Side-chain swaps in a minibinder against an FAD-binding oxidoreductase

The target was an FAD-binding oxidoreductase from Gammaproteobacteria.

Target sequence: MRLLFLFFLLLSAPLSAQTLEAFSSDGCSAFPDGTLAQQELWLSCCTDHDYAYWKGGTFQERVEADEALRQCVASLGEPEIAVLMLAGVRVGGTPFLPTEFRWGYGWPFPRGYRALSEEESLQVEALAPK

Starting binder: QDDDDDFAEEFKKDAKEFLKLAKKYIKKLEKKLKDSGGDDDEDTVMIKSLRKMYKAVKKILNSL

The two are predicted to dock like this:
């Protein structure tokens, strides 16, 4: 009796189930990963940004991820490059174009902005970089 | 309704800002490269990357 009731509860919550791809990052994409003297100077900033983009989320979460990129690059002594990179990801990271660097790129296109479901959050945890 | 209209308006705003900043920074690097005798490979790589991104963004903007 209780098992059948739990089974019906699971059937009555039909959230869109998408399958997350394993995390991958190409660094700063078309933008250089650093200077000639330090060729990976801001690579870790881009990798952290790619992690946020891979999992996606709400519009506000994208705003926060993009600002975190600016702050990360600026903290390395490149505030002018940081502002340029912010402008780049603001325009290039739209979830509404089927690019490999779109907000939510770990999920199938289209996705847009949406909070991760509980099931989707479990997939992120399972497939996150180690 | 109008997810397409919201996308186009937001993209136009962000694209115009990026194109302005990229153009300004390209001009800064071109002047720096000229003043240094044109042998700074870092500035050359950055200019090439920014021109490529500028062209791509402008192409999308012009299609809207």
């Amino acid at each position: 009796m209780r098992l059948l009731f739990l089974f019906f509860l699971l059937l009555s919550a039909p959230l869109s189930a998408q399958t997350l791809e394993a995390f991958s990052s190409d660094g700063c994409s078309a933008f250089p990963d650093g200077t000639l003297a330090q060729q990976e100077l801001w690579l870790s900033c881009c990798t952290d940004h790619d992690y946020a983009y891979w999992k996606g989320g709400t519009f506000q979460e994208r705003v926060e991820a993009d600002e975190a990129l600016r702050q990360c690059v600026a903290s390395l002594g490149e505030p002018e490059i940081a502002v340029l990179m912010l402008a780049g990801v603001r325009v290039g990271g739209t979830p509404f174009l089927p690019t490999e660097f779109r907000w939510g790129y770990g999920w199938p296109f289209p996705r847009g902005y949406r909070a991760l479901s509980e099931e989707e959050s479990l997939q992120v945890e399972a497939l996150a970089p180690k | 309704q109008d997810d397409d209209d919201d996308f186009a308006e937001e993209f136009k705003k962000d694209a115009k800002e990026f194109l302005k900043l990229a153009k300004k920074y390209i001009k800064k690097l071109e002047k720096k490269l000229k003043d240094s005798g044109g042998d700074d490979d870092e500035d050359t790589v950055m200019i090439k990357s920014l021109r490529k991104m500028y062209k791509a963004v402008k192409k999308i903007l012009n299609s809207l």

Every structure and binding outcome here was predicted by computation rather than measured.

With Ala22→Tyr + Met46→Ile, the binder's predicted association with the target seemed to hold. Tyr22, in the first helix, packed against target Leu84 and hydrogen-bonded to its backbone, while Ile46, in the second, gave up methionine's contacts with target Phe31 and Pro32. Gains and losses may have cancelled. The starting binder remained the reference, the design on which further swaps were made.

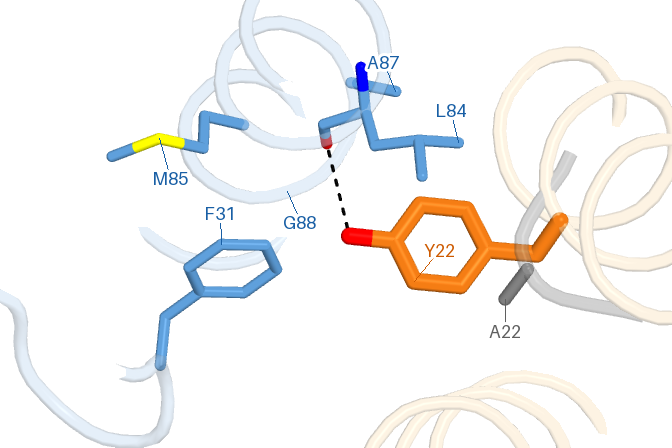
Ala22→Tyr near target Leu84, Ala87 and Gly88, with the old side chain gray, the new one orange and target residues blue. The close-ups each come from a single predicted structure, whose polar contacts are dashed; the text counts only contacts that most of the models share.

The binder was next changed by Met46→Leu + Leu50→Met, and what followed for predicted binding was impairment. In the second helix, Met50 kept leucine's contacts with target Phe31 and Leu84, but Leu46 retained only target Pro32, losing Phe31. The branched side chain may have fitted that loop less well, although neither swap was isolated. The reference stood.

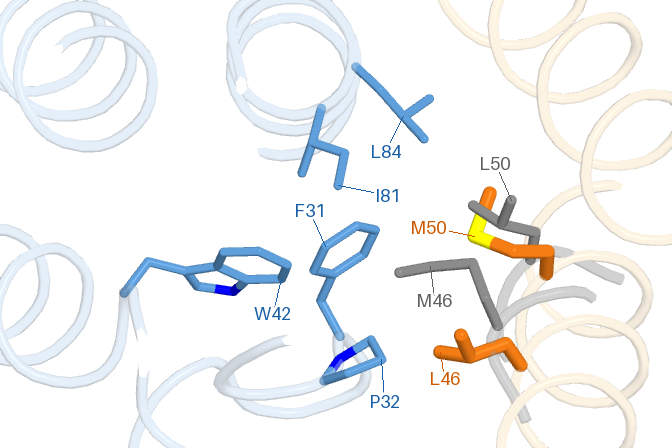
Met46→Leu + Leu50→Met beside target Phe31, Pro32 and Leu84.

For Leu50→Gln, the computed consequence for complex formation was no real difference. Glutamine lay against target Phe31 and Leu84 as leucine had, while binder Met53 moved from target Ala30 and Phe31 to Gly88. The position apparently tolerated a polar tip, but the swap was not kept.

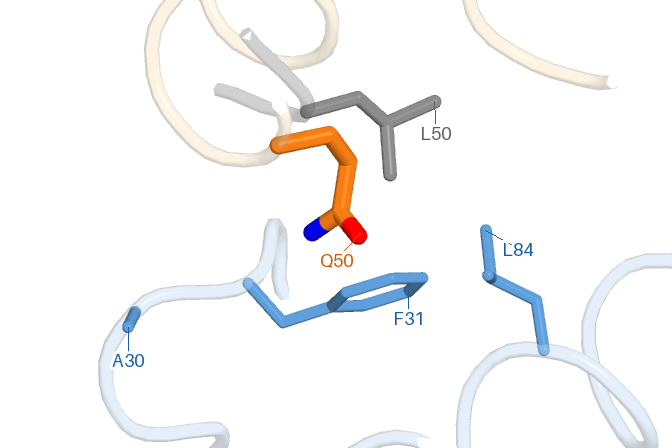
Leu50→Gln with target Ala30, Phe31 and Leu84.

When Tyr25→Arg was introduced, modelled binding stayed steady. Tyrosine in the first helix had rested on target Glu80 and Leu84; arginine kept the Leu84 contact and formed a salt bridge with Glu80. Binder Lys28 stopped packing against that glutamate, so the new charge pair perhaps only replaced existing interactions. The reference was unchanged.

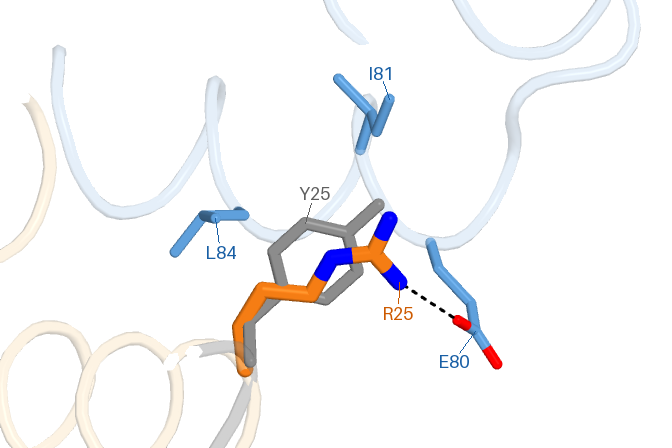
Tyr25→Arg next to target Glu80, Ile81 and Leu84.

With Ser49→Ile, the predicted association seemed to improve. This second-helix position traded a hydrogen bond to the backbone of target Ala30 for packing against target Pro32, and binder Met53 lost its contacts with target Ala30 and Phe31. Covering the nonpolar proline ring was plausibly worth more than a hydrogen bond that water could also supply. This variant became the reference.

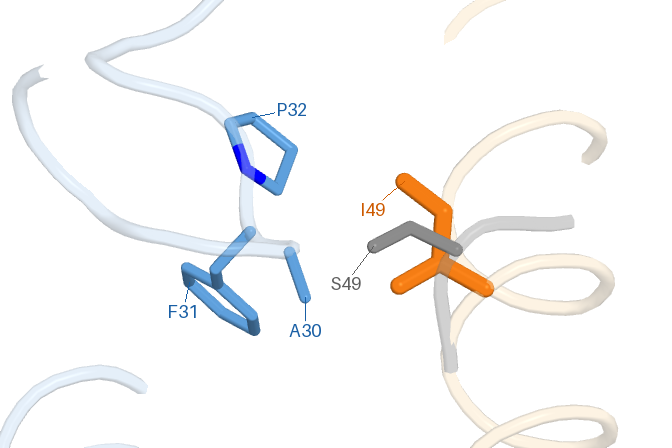
Ser49→Ile by target Ala30, Phe31 and Pro32.

Phe7→Val + Leu21→Phe then altered the first helix, and severe impairment of predicted binding followed. Phe7 had lain against target Thr94 and Phe96, while Leu21 had only grazed target Val83, Leu84 and Ala87. The variant could not be placed reliably on the target, so contacts could not show which swap did the harm. It was discarded.

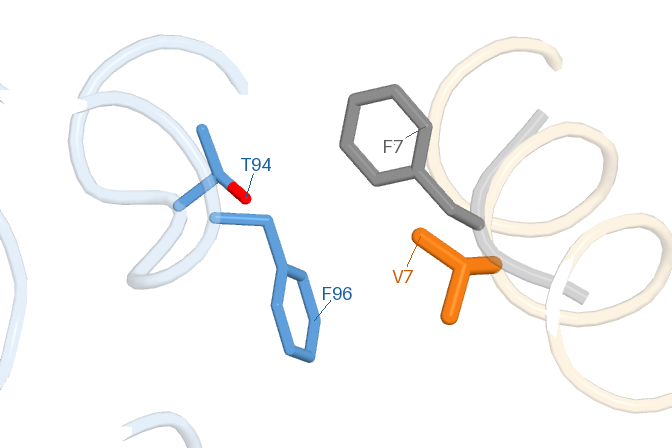
Phe7→Val near target Thr94 and Phe96.

The computed consequence of Glu10→Ile + Ile49→Phe was a large loss in complex formation. Phe49 reached target Ala30 and Phe31 as well as Pro32. In the first helix, Glu10 had brushed target Phe59, Arg62, Arg90 and Tyr113, whereas Ile10 found no lasting partner. Removing an acid near two arginines may have been costly, or the new ring too bulky. Neither swap was kept.

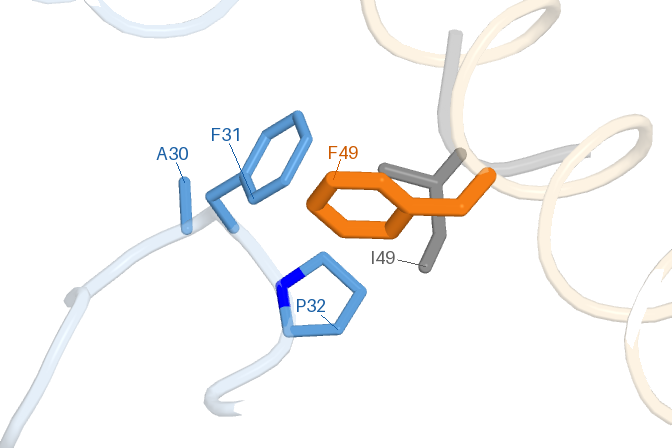
Ile49→Phe beside target Ala30, Phe31 and Pro32.

Introducing Phe7→Asp + Met46→Val gave much looser modelled binding. Shorter side chains replaced both the ring that had met target Thr94 and Phe96 and the methionine that had met target Phe31 and Pro32. Disturbing two patches together may have been too much, but no dependable bound arrangement emerged to confirm this. The reference stood.

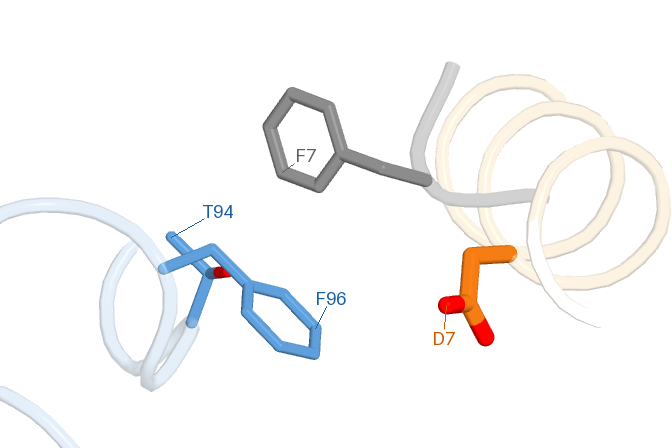
Phe7→Asp with target Thr94 and Phe96.

With Asp2→Met + Val45→Arg + Lys55→Arg, the predicted association appeared to strengthen. None of the old residues had held a steady target contact. Met2, in the N-terminal loop, now lay against target Phe96. Arg45, in the second helix, stretched along target Pro32 and Leu36 and hydrogen-bonded to the backbone of Gly34, while binder Arg55 stayed unengaged. The added reach probably outweighed the packing lost between binder Tyr25 and target Leu84 and between binder Met46 and target Pro32. All three swaps entered the reference.

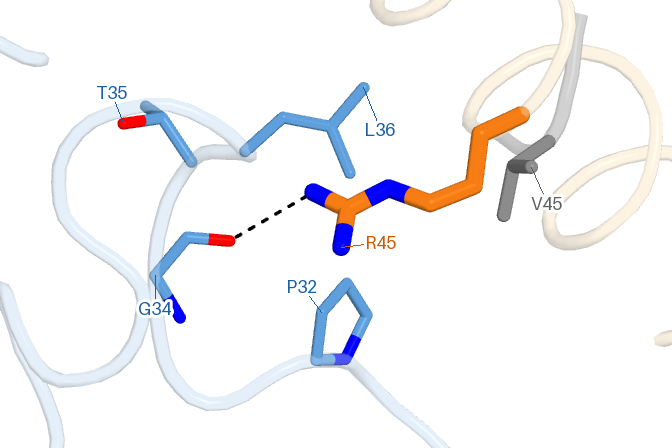
Val45→Arg alongside target Pro32, Gly34, Thr35 and Leu36.

The binder was changed by Phe7→Glu + Tyr25→His + Glu42→Trp, and predicted binding was greatly impaired. Glu7 still met target Phe96, and His25 left target Glu80 for Ile81 and Leu84. Trp42, in the second helix, spread over the target loop, exchanging glutamate's hydrogen bond to the Leu36 backbone for one to Gly34. Despite other gains, binder Asp14 and Phe18 both lost target Val91, suggesting that wider contact at the edge came at the centre's expense. The variant was dropped.

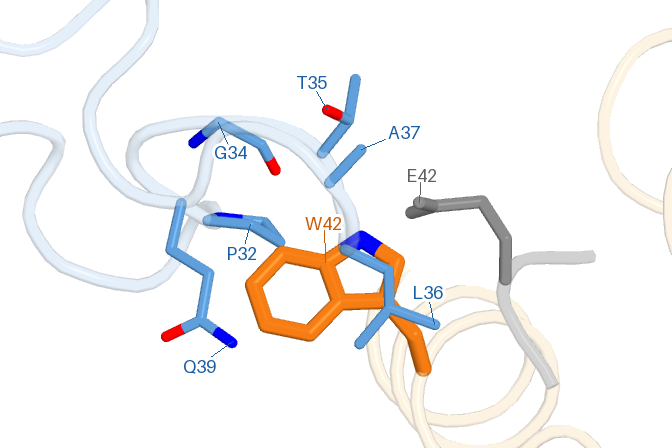
Glu42→Trp among target Pro32, Gly34, Thr35, Leu36 and Gln39.

For Phe7→Lys + Met53→Leu, the computed consequence for complex formation was a gain. Lys7 kept the contact with target Phe96, Leu53 only skimmed target Ala30 and Phe31 where methionine had packed against Phe31, and binder Tyr25 recovered target Leu84. Lysine can offer an aromatic ring both a hydrocarbon stem and a positive charge, which may have helped, but the credit could not be divided. Both swaps joined the reference.

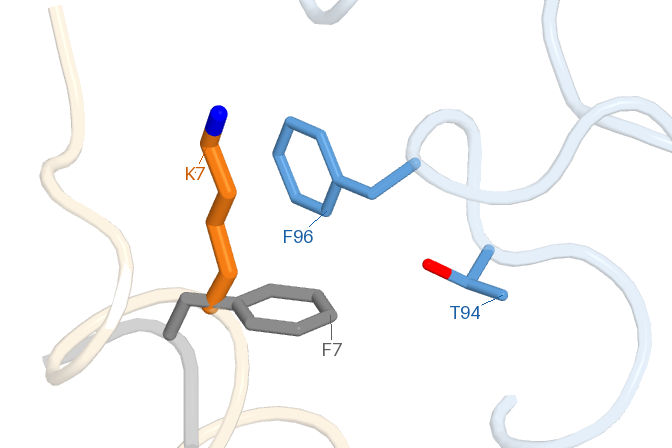
Phe7→Lys next to target Thr94 and Phe96.

When Phe11→Tyr + Phe18→Met + Glu42→Tyr was introduced, modelled binding became far looser. In the first helix, Phe11 had covered target Val91, and Phe18 target Ala87, Gly88 and Val91. Binder Glu42 had held target Thr35 and Leu36. The nonpolar patch may have preferred plain phenyl rings, but without a credible placement of the variant the cause stayed open. The reference was retained.

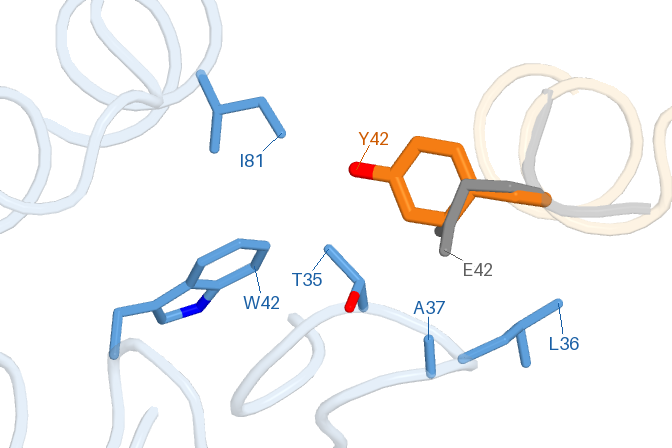
Glu42→Tyr near target Thr35, Leu36 and Ala37, with the variant laid onto the reference pose.

With Met2→Tyr + Ala15→Glu, the predicted association seemed to deteriorate sharply. Tyr2 lost methionine's contacts with target Phe96 and Tyr113, and Glu15, in the first helix, pressed on target Val91, which alanine had scarcely reached. Binder Glu10 also lost the salt bridge to target Arg62 and the hydrogen bond and packing with Tyr113 that it made in the reference. Either the disrupted cluster or a charge beside valine could have been responsible, and neither swap was kept.

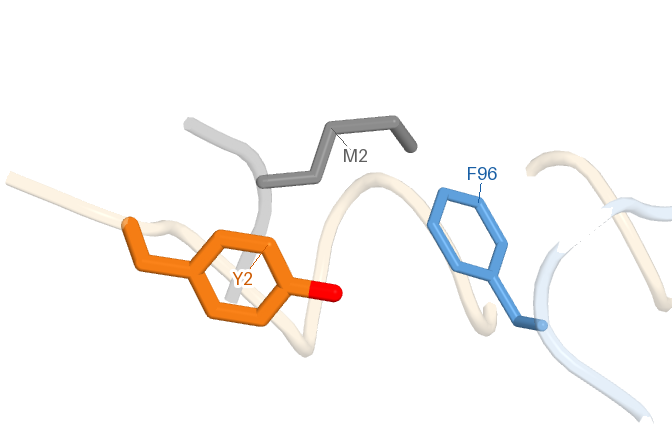
Met2→Tyr and target Phe96, with the reference binder laid onto the new pose.

The binder then received Gln1→Asn + Lys7→Asp + Leu53→Pro, and impairment of predicted binding followed. Asp7 still touched target Phe96, but Asn1 and Pro53 lacked even the faint contacts of their predecessors, and binder Met2 came away from target Phe96 and Tyr113. An acid probably suited the aromatic ring less than lysine did, and proline may have strained the second helix. The reference stayed.

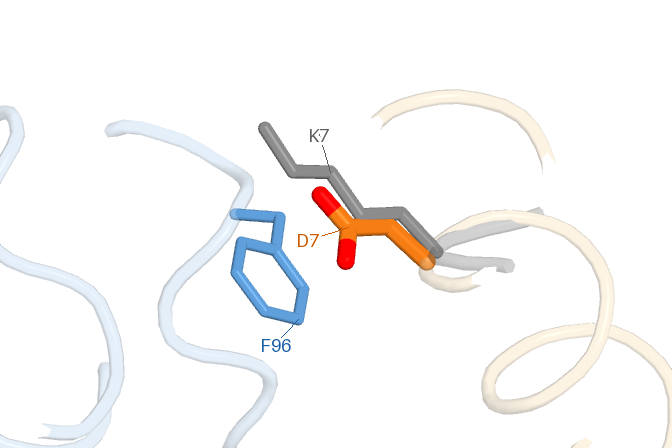
Lys7→Asp beside target Phe96.

The computed consequence of Phe18→Ile + Arg45→Gln was a heavy loss in complex formation. The swaps removed the ring over target Ala87, Gly88 and Val91 and the arginine that engaged target Pro32, Gly34 and Leu36. The shorter replacements may have failed to reach, though the complex was too uncertain to tell. The variant was set aside.

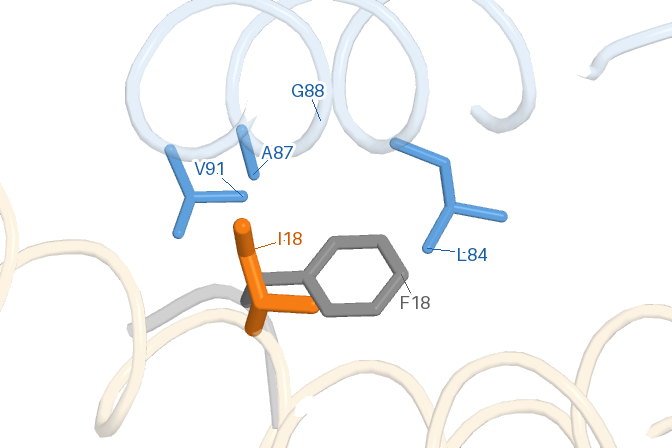
Phe18→Ile near target Ala87, Gly88 and Val91, with the variant laid onto the reference pose.

Introducing Ala15→Glu + Phe18→Leu gave looser modelled binding. The binder shifted, with Leu18 lying on target Val83, Leu86 and Ala87, away from Gly88 and Val91. Binder Glu15 met target Ala87 and Val91 and formed a salt bridge with Arg90. Binder Met2 and Lys7 both lost target Phe96, and the new contacts apparently did not repay the displacement. Neither swap was carried forward.

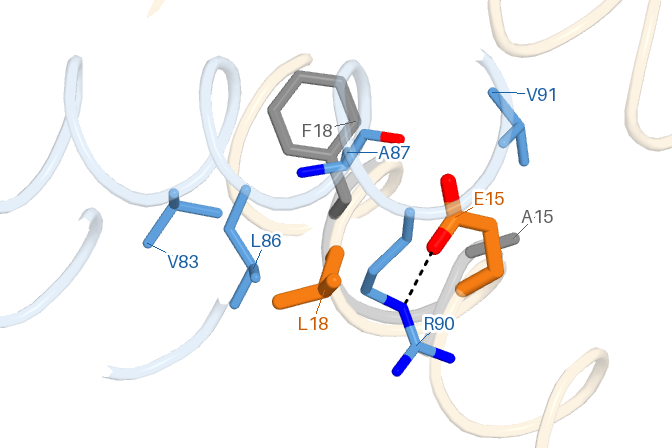
Ala15→Glu + Phe18→Leu with target Val83, Leu86, Ala87, Arg90 and Val91, the reference binder laid onto the new pose.

The best design overall carried Asp2→Met + Phe7→Lys + Val45→Arg + Ser49→Ile + Met53→Leu + Lys55→Arg. It was predicted to bind far better than the start, with a confidently modelled interface.

Final binder: QMDDDDKAEEFKKDAKEFLKLAKKYIKKLEKKLKDSGGDDDEDTRMIKILRKLYRAVKKILNSL

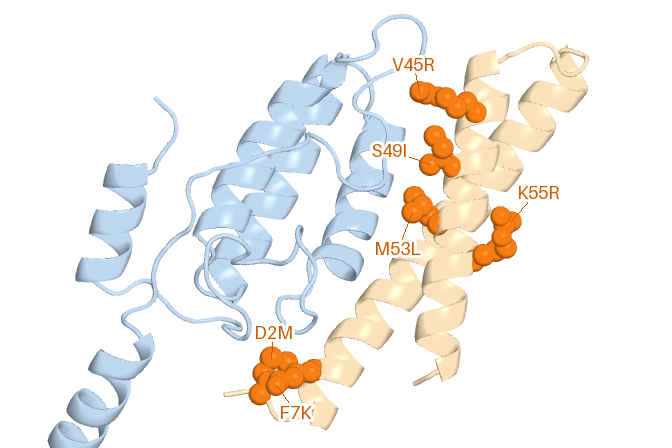
The final complex, with the target pale blue, the binder pale orange and side chains that differ from the start as orange spheres.

The predictions favored a nonpolar centre, with binder Phe11, Phe18 and Val57 around target Val91 and Phe18 also covering target Ala87 and Gly88. Along the target loop from Phe31 to Leu36, they favored binder Met46 and Ile49 for packing, with Glu42 and Arg45 hydrogen-bonding to the backbone. Only Ile49 showed its benefit as a single swap. Near target Phe96 they favored the long, flexible binder side chains Met2 and Lys7. Complementary charges flanked the centre: binder Glu10 paired with target Arg62, and binder Lys28, beside Tyr25, with target Glu80.

The predictions disfavored variants that replaced binder Phe18 or Glu42, put an acid at position 7 or 15, or placed proline in the second helix, although each of these came with other swaps. An extra salt bridge or a larger aromatic ring was no guarantee of better predicted binding, particularly when established contacts were lost in exchange.